# Shaping an antibody against ribosomal protein eS24

The starting design is an antibody Fv, a pair of heavy-chain and light-chain variable domains, that sits across a helix and the neighbouring loops and strands of its target. That target is small ribosomal subunit protein eS24 from a Thermoprotei archaeon. Every structure and outcome here is computed, and none is measured in an experiment.

Target sequence: MALNLYNFRRETRGIAMAEAVKTEFKIEILKERDNQLLERKELELIVHHFARGTPRVYDVRQYLASQFKVDINTVYIRKMITEFGVGRSRAEVHIYRSPERARKVEPLHIILKNLPPEERKKKLEELRRSKT

Starting design: VH: QVQLQQPGAELVKPGASVKLSCKASGYTFTNTFMNWVKQRPGQGLEWIGNIFPYNGYTNYNERFKSKATLTVDTSSSTAYMQLSSLTSDDSAVYYCAREVYSEEPTFYWGQGTLVTVSA VL: EIVMTQAAPSVPVTPGESVSISCRSSKSLPKIGFFDPLYWFLQRPGQSPQLLIYRGSNRYSGVPDRFSGSGSGTAFTLRISRVEAEDVGVYYCLQDHENVYTFGAGTKLELK

Folding the sequences together gives this model.
Amino acid sequence: MALNLYNFRRETRGIAMAEAVKTEFKIEILKERDNQLLERKELELIVHHFARGTPRVYDVRQYLASQFKVDINTVYIRKMITEFGVGRSRAEVHIYRSPERARKVEPLHIILKNLPPEERKKKLEELRRSKT
Amino acid sequence: QVQLQQPGAELVKPGASVKLSCKASGYTFTNTFMNWVKQRPGQGLEWIGNIFPYNGYTNYNERFKSKATLTVDTSSSTAYMQLSSLTSDDSAVYYCAREVYSEEPTFYWGQGTLVTVSA
Amino acid sequence: EIVMTQAAPSVPVTPGESVSISCRSSKSLPKIGFFDPLYWFLQRPGQSPQLLIYRGSNRYSGVPDRFSGSGSGTAFTLRISRVEAEDVGVYYCLQDHENVYTFGAGTKLELK
Repeated sequence: MALNLYNFRRETRGIAMAEAVKTEFKIEILKERDNQLLERKELELIVHHFARGTPRVYDVRQYLASQFKVDINTVYIRKMITEFGVGRSRAEVHIYRSPERARKVEPLHIILKNLPPEERKKKLEELRRSKT
Repeated sequence: QVQLQQPGAELVKPGASVKLSCKASGYTFTNTFMNWVKQRPGQGLEWIGNIFPYNGYTNYNERFKSKATLTVDTSSSTAYMQLSSLTSDDSAVYYCAREVYSEEPTFYWGQGTLVTVSA
Repeated sequence: EIVMTQAAPSVPVTPGESVSISCRSSKSLPKIGFFDPLYWFLQRPGQSPQLLIYRGSNRYSGVPDRFSGSGSGTAFTLRISRVEAEDVGVYYCLQDHENVYTFGAGTKLELK
């Protein structure tokens, strides 16, 4: 079966959990699927943020980009929903083979949601000007 | 432009500890791993470990777990490696190296710090 | 722990010859994302290492096309066609497994 990356990631997560007791969050991958036609990985994961608030989307993107050794502009959080109570959030993530593929496939509103706030404002202003 | 500044040399006595610094500029310090690499004179490269500055997450080569401790100070964009219980085997050049995550991944290297352990 | 073996500590060559440098891992290297987690570096005397090949087979920008990388799983090869004098130095492979990196011991390329 294509994925027992879940089991691999659980072992990696276990090591990270032990060393990162003092960190802001840890990632647990629940499902991973390769979409060869769209040249992307599709992840369902849990962000464990313990006694801290929900991490910013950009911070989770940075961590995932570092773990997968890819350009951050290939990594997109489609949604991140904090489960009732504090301590964890469920997220859906796409990781593309290249930034060009991401720009072609990922909906613009998801791309914008994944930008830091200042970059999002700047990009929205540029898009408004180019529509006319 | 990315720059990693390391002191050129450190002279230390056996049994002491030393804390090596790597000051980063020209990029967002918190969002890429910082690596540390040892090279004894005339010898090969040995990866010591790395640290993700945003959350302090570390990975170590098992051979260095009892020798090296990696930390960061994000307010000064500086990574640190402390080496403990120094012996002559610890005399080496120590590099910091920042990973870059892009379509064409690479490493930016500091110039290295020569640590000499001498009585 | 993964051990990376470069069996030849040095390789003497004549300019214009082709040479292959081998690197073998103690166990199969799983891909990270889409890519083999293997790099090749050249370190010239007195210099920091410079990247030649990333992701097993991709040449880094500015690296001459006489350098090529191949292999997968446990066995990887750096090929240098038409060796030039400036290719002298020590060649290292580097692997990434679960964010723990291992260098090979290096292979020194020397002119005869």

Residues are numbered sequentially along each chain, not by an antibody scheme.

Heavy-chain N31, F33, F52 and Y54, in CDR-H1 and CDR-H2, line the target helix that bears D59, Q62, Y63 and S66. Just beyond it, target K69 forms salt bridges with heavy-chain E99 and light-chain D96, hydrogen-bonds to light-chain N99 and Y101, and lies against heavy-chain Y101. In CDR-L1, light-chain I32 meets target F68, while light-chain F34 and F35 gather around target R97.

## Around the target's helix and strands

Q: Would you expect light-chain Y101N to destabilise the complex?

A: Yes, the complex is likely less stable than with the starting design, which remains our template, the best design so far. This CDR-L3 tyrosine hydrogen-bonds to target K69. Asparagine can also accept a hydrogen bond, but it may be too short to reach. The mutant cannot be placed reliably on the target, so its contacts are unknown.

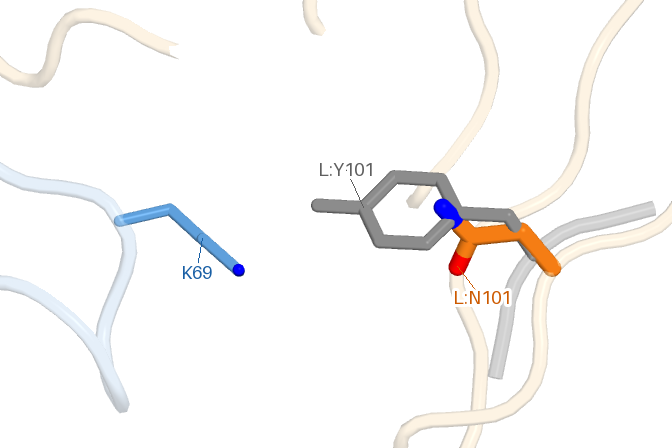
Light-chain Y101N is laid onto the template's pose beside target K69, with the old side chain gray, the new one orange and the target blue. Only one of the repeated predictions is pictured each time, with dashes for its possible hydrogen bonds; some don't hold up in repeat predictions, and the text doesn't count them.

Q: If heavy-chain F52D were the only difference from the template, would binding remain the same?

A: Yes, predicted binding stays about the same, and the template is unchanged. The phenylalanine rests against target Y63 and S66, whereas aspartate finds no lasting partner. The binder also shifts, and heavy-chain Y54 leaves target F25. The contacts do not explain why these losses cost so little.

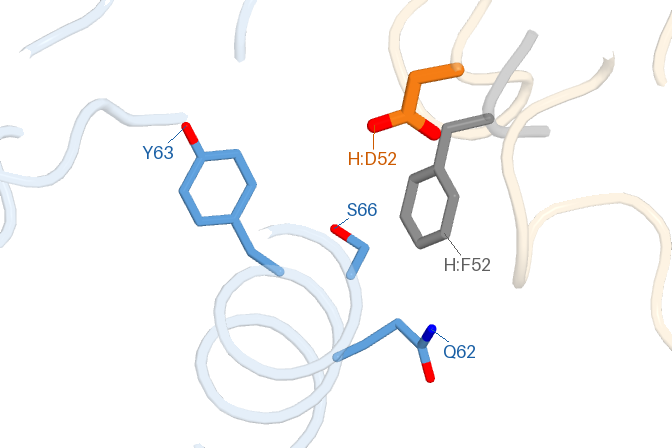
Heavy-chain F52D is shown with target Q62, Y63 and S66.

Q: After the light-chain F34L mutation, does binding go down?

A: Yes, predicted binding falls steeply, so F34 stays. Its ring lies against target E39, R40, Y96 and R97, and no dependable pose emerges with leucine. Both side chains are hydrophobic, which suggests that this patch needs a broad, flat ring, a shape well suited to arginine and tyrosine neighbours.

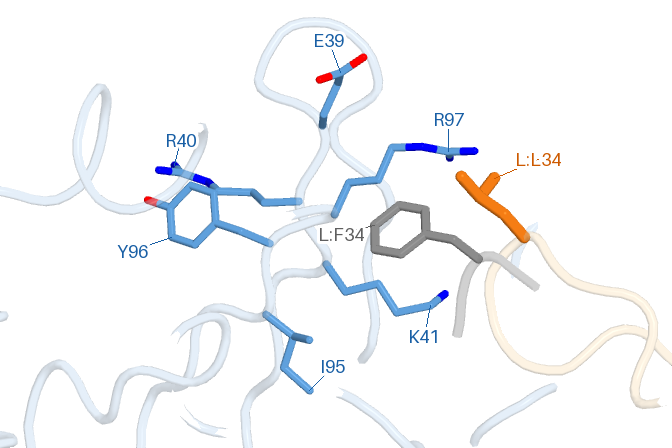
Light-chain F34L is laid onto the template's pose among target E39, R40, K41, I95, Y96 and R97.

Q: Can you tell me if heavy-chain Y101D compromises binding?

A: Yes, binding is predicted to suffer badly, and the mutation is dropped. This CDR-H3 tyrosine covers target S66, K69 and V70, while the mutant's placement is uncertain. An acid near a lysine may look attractive, but target K69 already has acidic partners. Aspartate plausibly gives up packing while crowding in more negative charge.

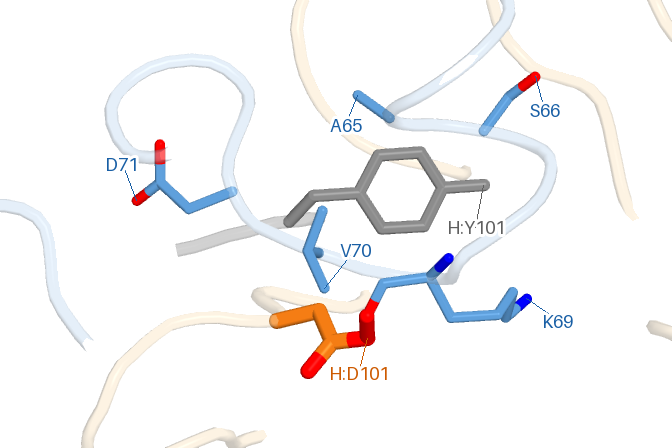
Heavy-chain Y101D appears beside target A65, S66, K69, V70 and D71.

Q: Does the light-chain F35S mutant hold on to the target more tightly?

A: Seemingly not; its predicted grip loosens, and the template keeps F35. The phenylalanine leans on target R97. The serine mutant has no trustworthy pose, but such a small, polar side chain probably cannot replace the ring's surface.

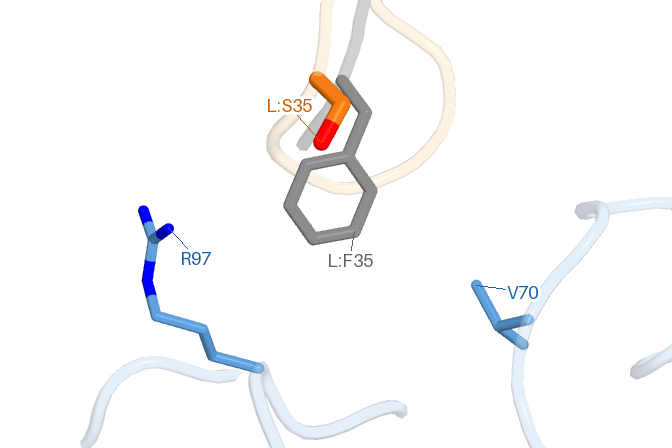
Light-chain F35S is shown with target V70 and R97.

## The heavy-chain loops along the helix

Q: Would you expect heavy-chain Y57N to destabilise the complex?

A: No, the complex is likely stabilised, and N57 joins the template. Tyrosine at this CDR-H2 position touches target A16, whereas asparagine hydrogen-bonds to target Y63. A compact amide engaging the helix appears more useful here than a ring reaching toward the target's N-terminal stretch.

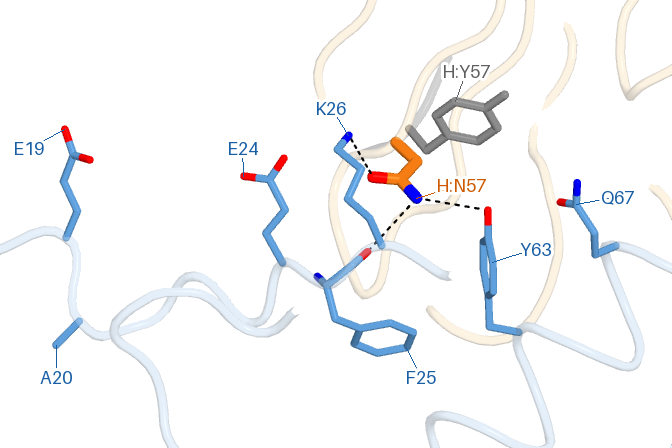
Heavy-chain Y57N appears with target residues including E24, F25, Y63 and Q67.

Q: If heavy-chain Y101T were the only difference from the template, would binding remain the same?

A: No, it is predicted to increase, and T101 is carried forward. Threonine keeps the packing against target S66, K69 and V70 and adds a hydrogen bond to the V70 backbone, which may account for the gain. Since a small, neutral residue works, aspartate's trouble here probably has more to do with charge than size.

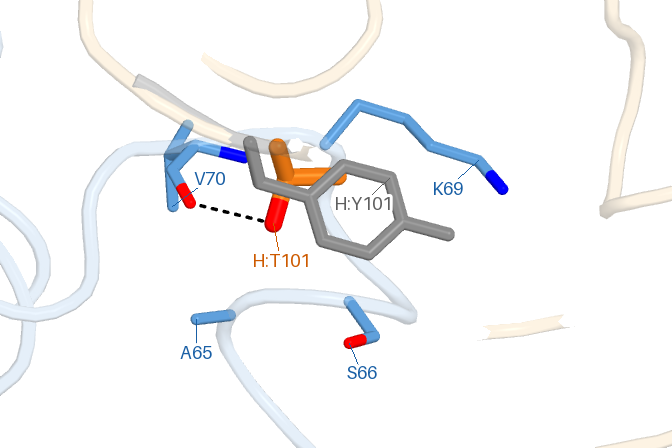
Heavy-chain Y101T is shown against target A65, S66, K69 and V70.

Q: Does binding go down after the heavy-chain F33S mutation?

A: Yes, modelled binding goes down, so the template stands. The CDR-H1 ring sits on target S66, and serine keeps no consistent contact. The binder moves, and heavy-chain T101 loses its hydrogen bond to the backbone of target V70. The ring may therefore help to hold the neighbouring loop in position.

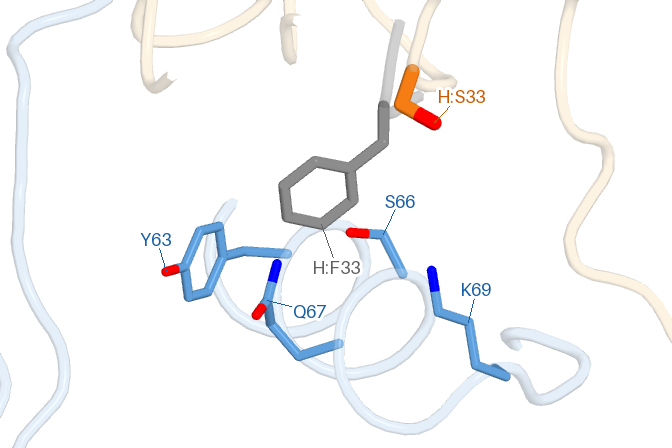
Heavy-chain F33S appears beside target Y63, S66, Q67 and K69.

## The light chain beside target F68 and K69

Q: Can you tell me if light-chain G33V compromises binding?

A: It doesn't; it strengthens predicted binding, and V33 enters the template. Glycine only grazes target K41. With the binder repositioned, valine nestles against target K41, F68 and I95. Its branched side chain seems to fill a nonpolar patch, to which the lysine's hydrocarbon stem can contribute.

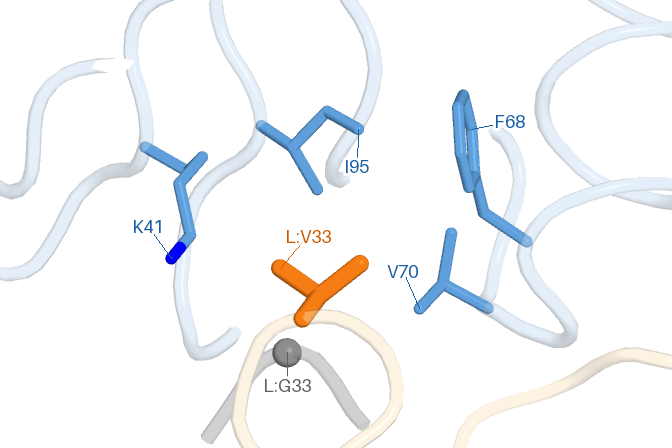
Light-chain G33V is shown among target K41, F68, V70 and I95.

Q: Does the light-chain R55L mutant hold on to the target more tightly?

A: Seemingly not; its computed grip stays similar, and R55 is retained. This CDR-L2 arginine hydrogen-bonds to the backbone of target K69, a residue that leucine hardly reaches. As the binder resettles, heavy-chain T101 and S102 gain hydrogen bonds to the backbone of target D71 and I72, respectively. Heavy-chain E103 loses contact with target D71 and P99 but also escapes the like charge of D71. These gains and losses may cancel.

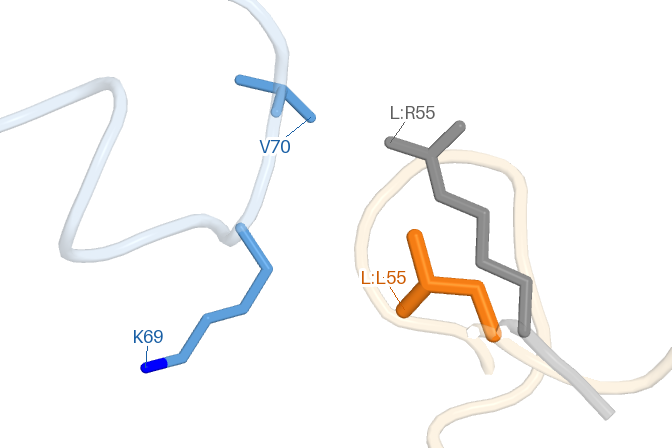
Light-chain R55L appears with target K69 and V70.

## Across the helix face and its borders

Q: Would you expect heavy-chain N55Y + heavy-chain N57I + light-chain V33D + light-chain N99L to destabilise the complex?

A: Yes, it is predicted to be greatly destabilised, and none of these mutations is kept. In the template, heavy-chain N55 touches target Y63, while heavy-chain N57 hydrogen-bonds to it and meets target E24. Light-chain V33 occupies its nonpolar patch, and light-chain N99 hydrogen-bonds to target Q67 and K69.

The mutant offers no reliable pose to inspect. Isoleucine and leucine cannot form side-chain hydrogen bonds, aspartate brings charge to a greasy surface, and tyrosine adds bulk. Any of these could hurt, but none can be singled out.

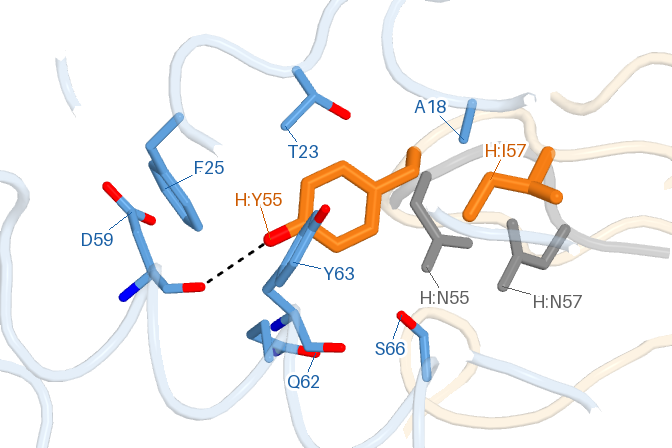
Heavy-chain N55Y + N57I are shown with target residues including F25, D59, Q62, Y63 and S66.

Q: If heavy-chain N31Y + F33W + F52Y + T101Y were the only differences from the template, would binding remain the same?

A: No, it is expected to increase, and this mutant becomes the template. Heavy-chain N31 contacts target Q62 and S66, whereas Y31 hydrogen-bonds to target R56 and D59 and lies against D59 and Q62. Heavy-chain W33 keeps the packing on target S66 and adds a hydrogen bond to it. Heavy-chain Y52 gives up target S66 but stays on Y63 and bonds to its backbone.

Heavy-chain T101, by now resting only on target K69, reverts to a tyrosine that also covers S66. The binder shifts, bringing light-chain F34 onto target K41, while heavy-chain E99 loses its packing on target K69 and heavy-chain E103 leaves target D71. Rings with hydrogen-bonding groups plausibly suit this polar helix face, but the credit belongs to the whole set.

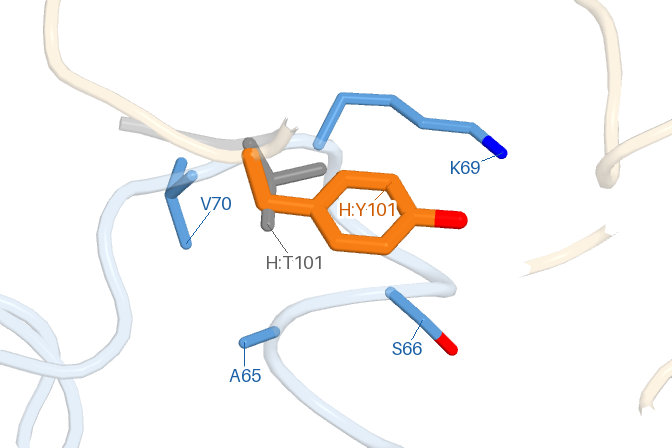
Heavy-chain T101Y appears beside target A65, S66, K69 and V70.

## CDR-L1 near target K69 and V70

Q: After the light-chain F35Y mutation, does binding go down?

A: No, predicted binding stays about level, and F35 remains. In this template the phenylalanine rests on target V70, and tyrosine does likewise. Elsewhere, heavy-chain Y31 loses its hydrogen bond to target R56 at little apparent cost. Taken with the serine mutant, this suggests that the ring matters and a hydroxyl adds little.

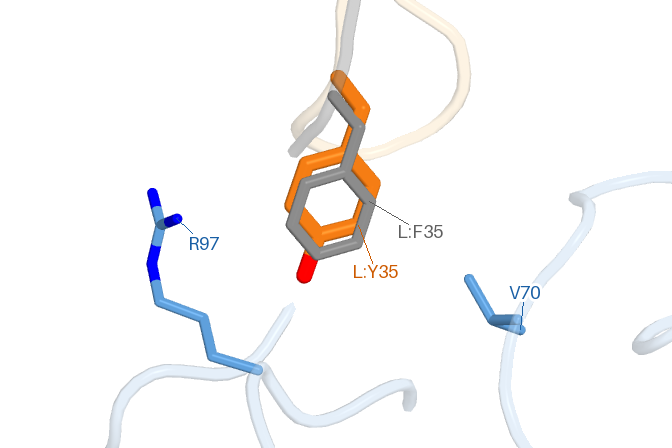
Light-chain F35Y is shown with target V70 and R97.

Q: Can you tell me if light-chain Y39F compromises binding?

A: No, modelled binding is essentially intact, though without a gain the template keeps Y39. Tyrosine only brushes target K69, and phenylalanine makes no persistent contact, so the hydroxyl probably contributes little. Heavy-chain Y31 loses its bond to target R56 and heavy-chain N55 leaves target F25, with no clear penalty.

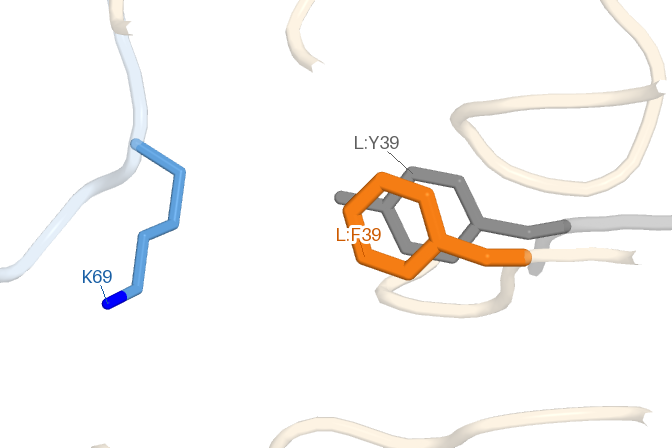
Light-chain Y39F appears beside target K69.

## The whole interface

The best design overall carries heavy-chain N31Y + F33W + F52Y + Y57N and light-chain G33V, with heavy-chain position 101 back at its original tyrosine. It is predicted to bind far better than the starting design, and its interface is modelled with confidence.

Final design: VH: QVQLQQPGAELVKPGASVKLSCKASGYTFTYTWMNWVKQRPGQGLEWIGNIYPYNGNTNYNERFKSKATLTVDTSSSTAYMQLSSLTSDDSAVYYCAREVYSEEPTFYWGQGTLVTVSA VL: EIVMTQAAPSVPVTPGESVSISCRSSKSLPKIVFFDPLYWFLQRPGQSPQLLIYRGSNRYSGVPDRFSGSGSGTAFTLRISRVEAEDVGVYYCLQDHENVYTFGAGTKLELK

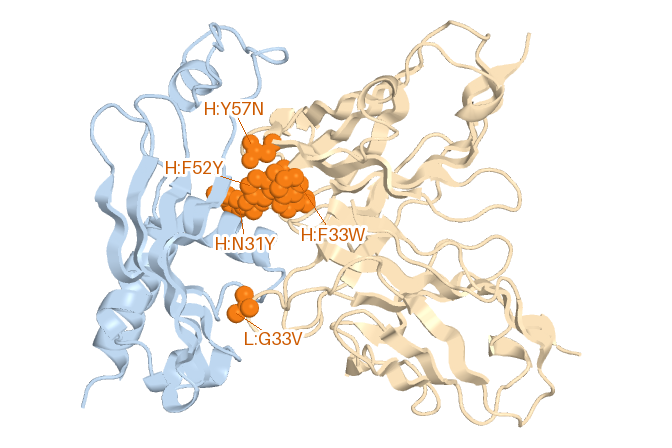
The final complex is shown with the target pale blue, the binder pale orange and the side chains that differ from the start as orange spheres.

Along the target helix, the predictions favor hydrogen-bonding aromatics at heavy-chain 31, 33 and 52, supported as a group, and a compact amide at heavy-chain 57 facing target Y63. Around target K69, the favored design keeps the charge of heavy-chain E99 and the hydrogen bonds of light-chain N99 and Y101, with a neutral packing residue, tyrosine or threonine, suiting heavy-chain 101. In CDR-L1, the predictions favor a small hydrophobic side chain at light-chain 33 and rings at 34 and 35.

They are fairly tolerant of the changes tried at heavy-chain 52 and light-chain 39 and 55. They argue against shrinking the rings at heavy-chain 33 or light-chain 35 and 101, and, most strongly among single mutations, against leucine at light-chain 34 or aspartate at heavy-chain 101.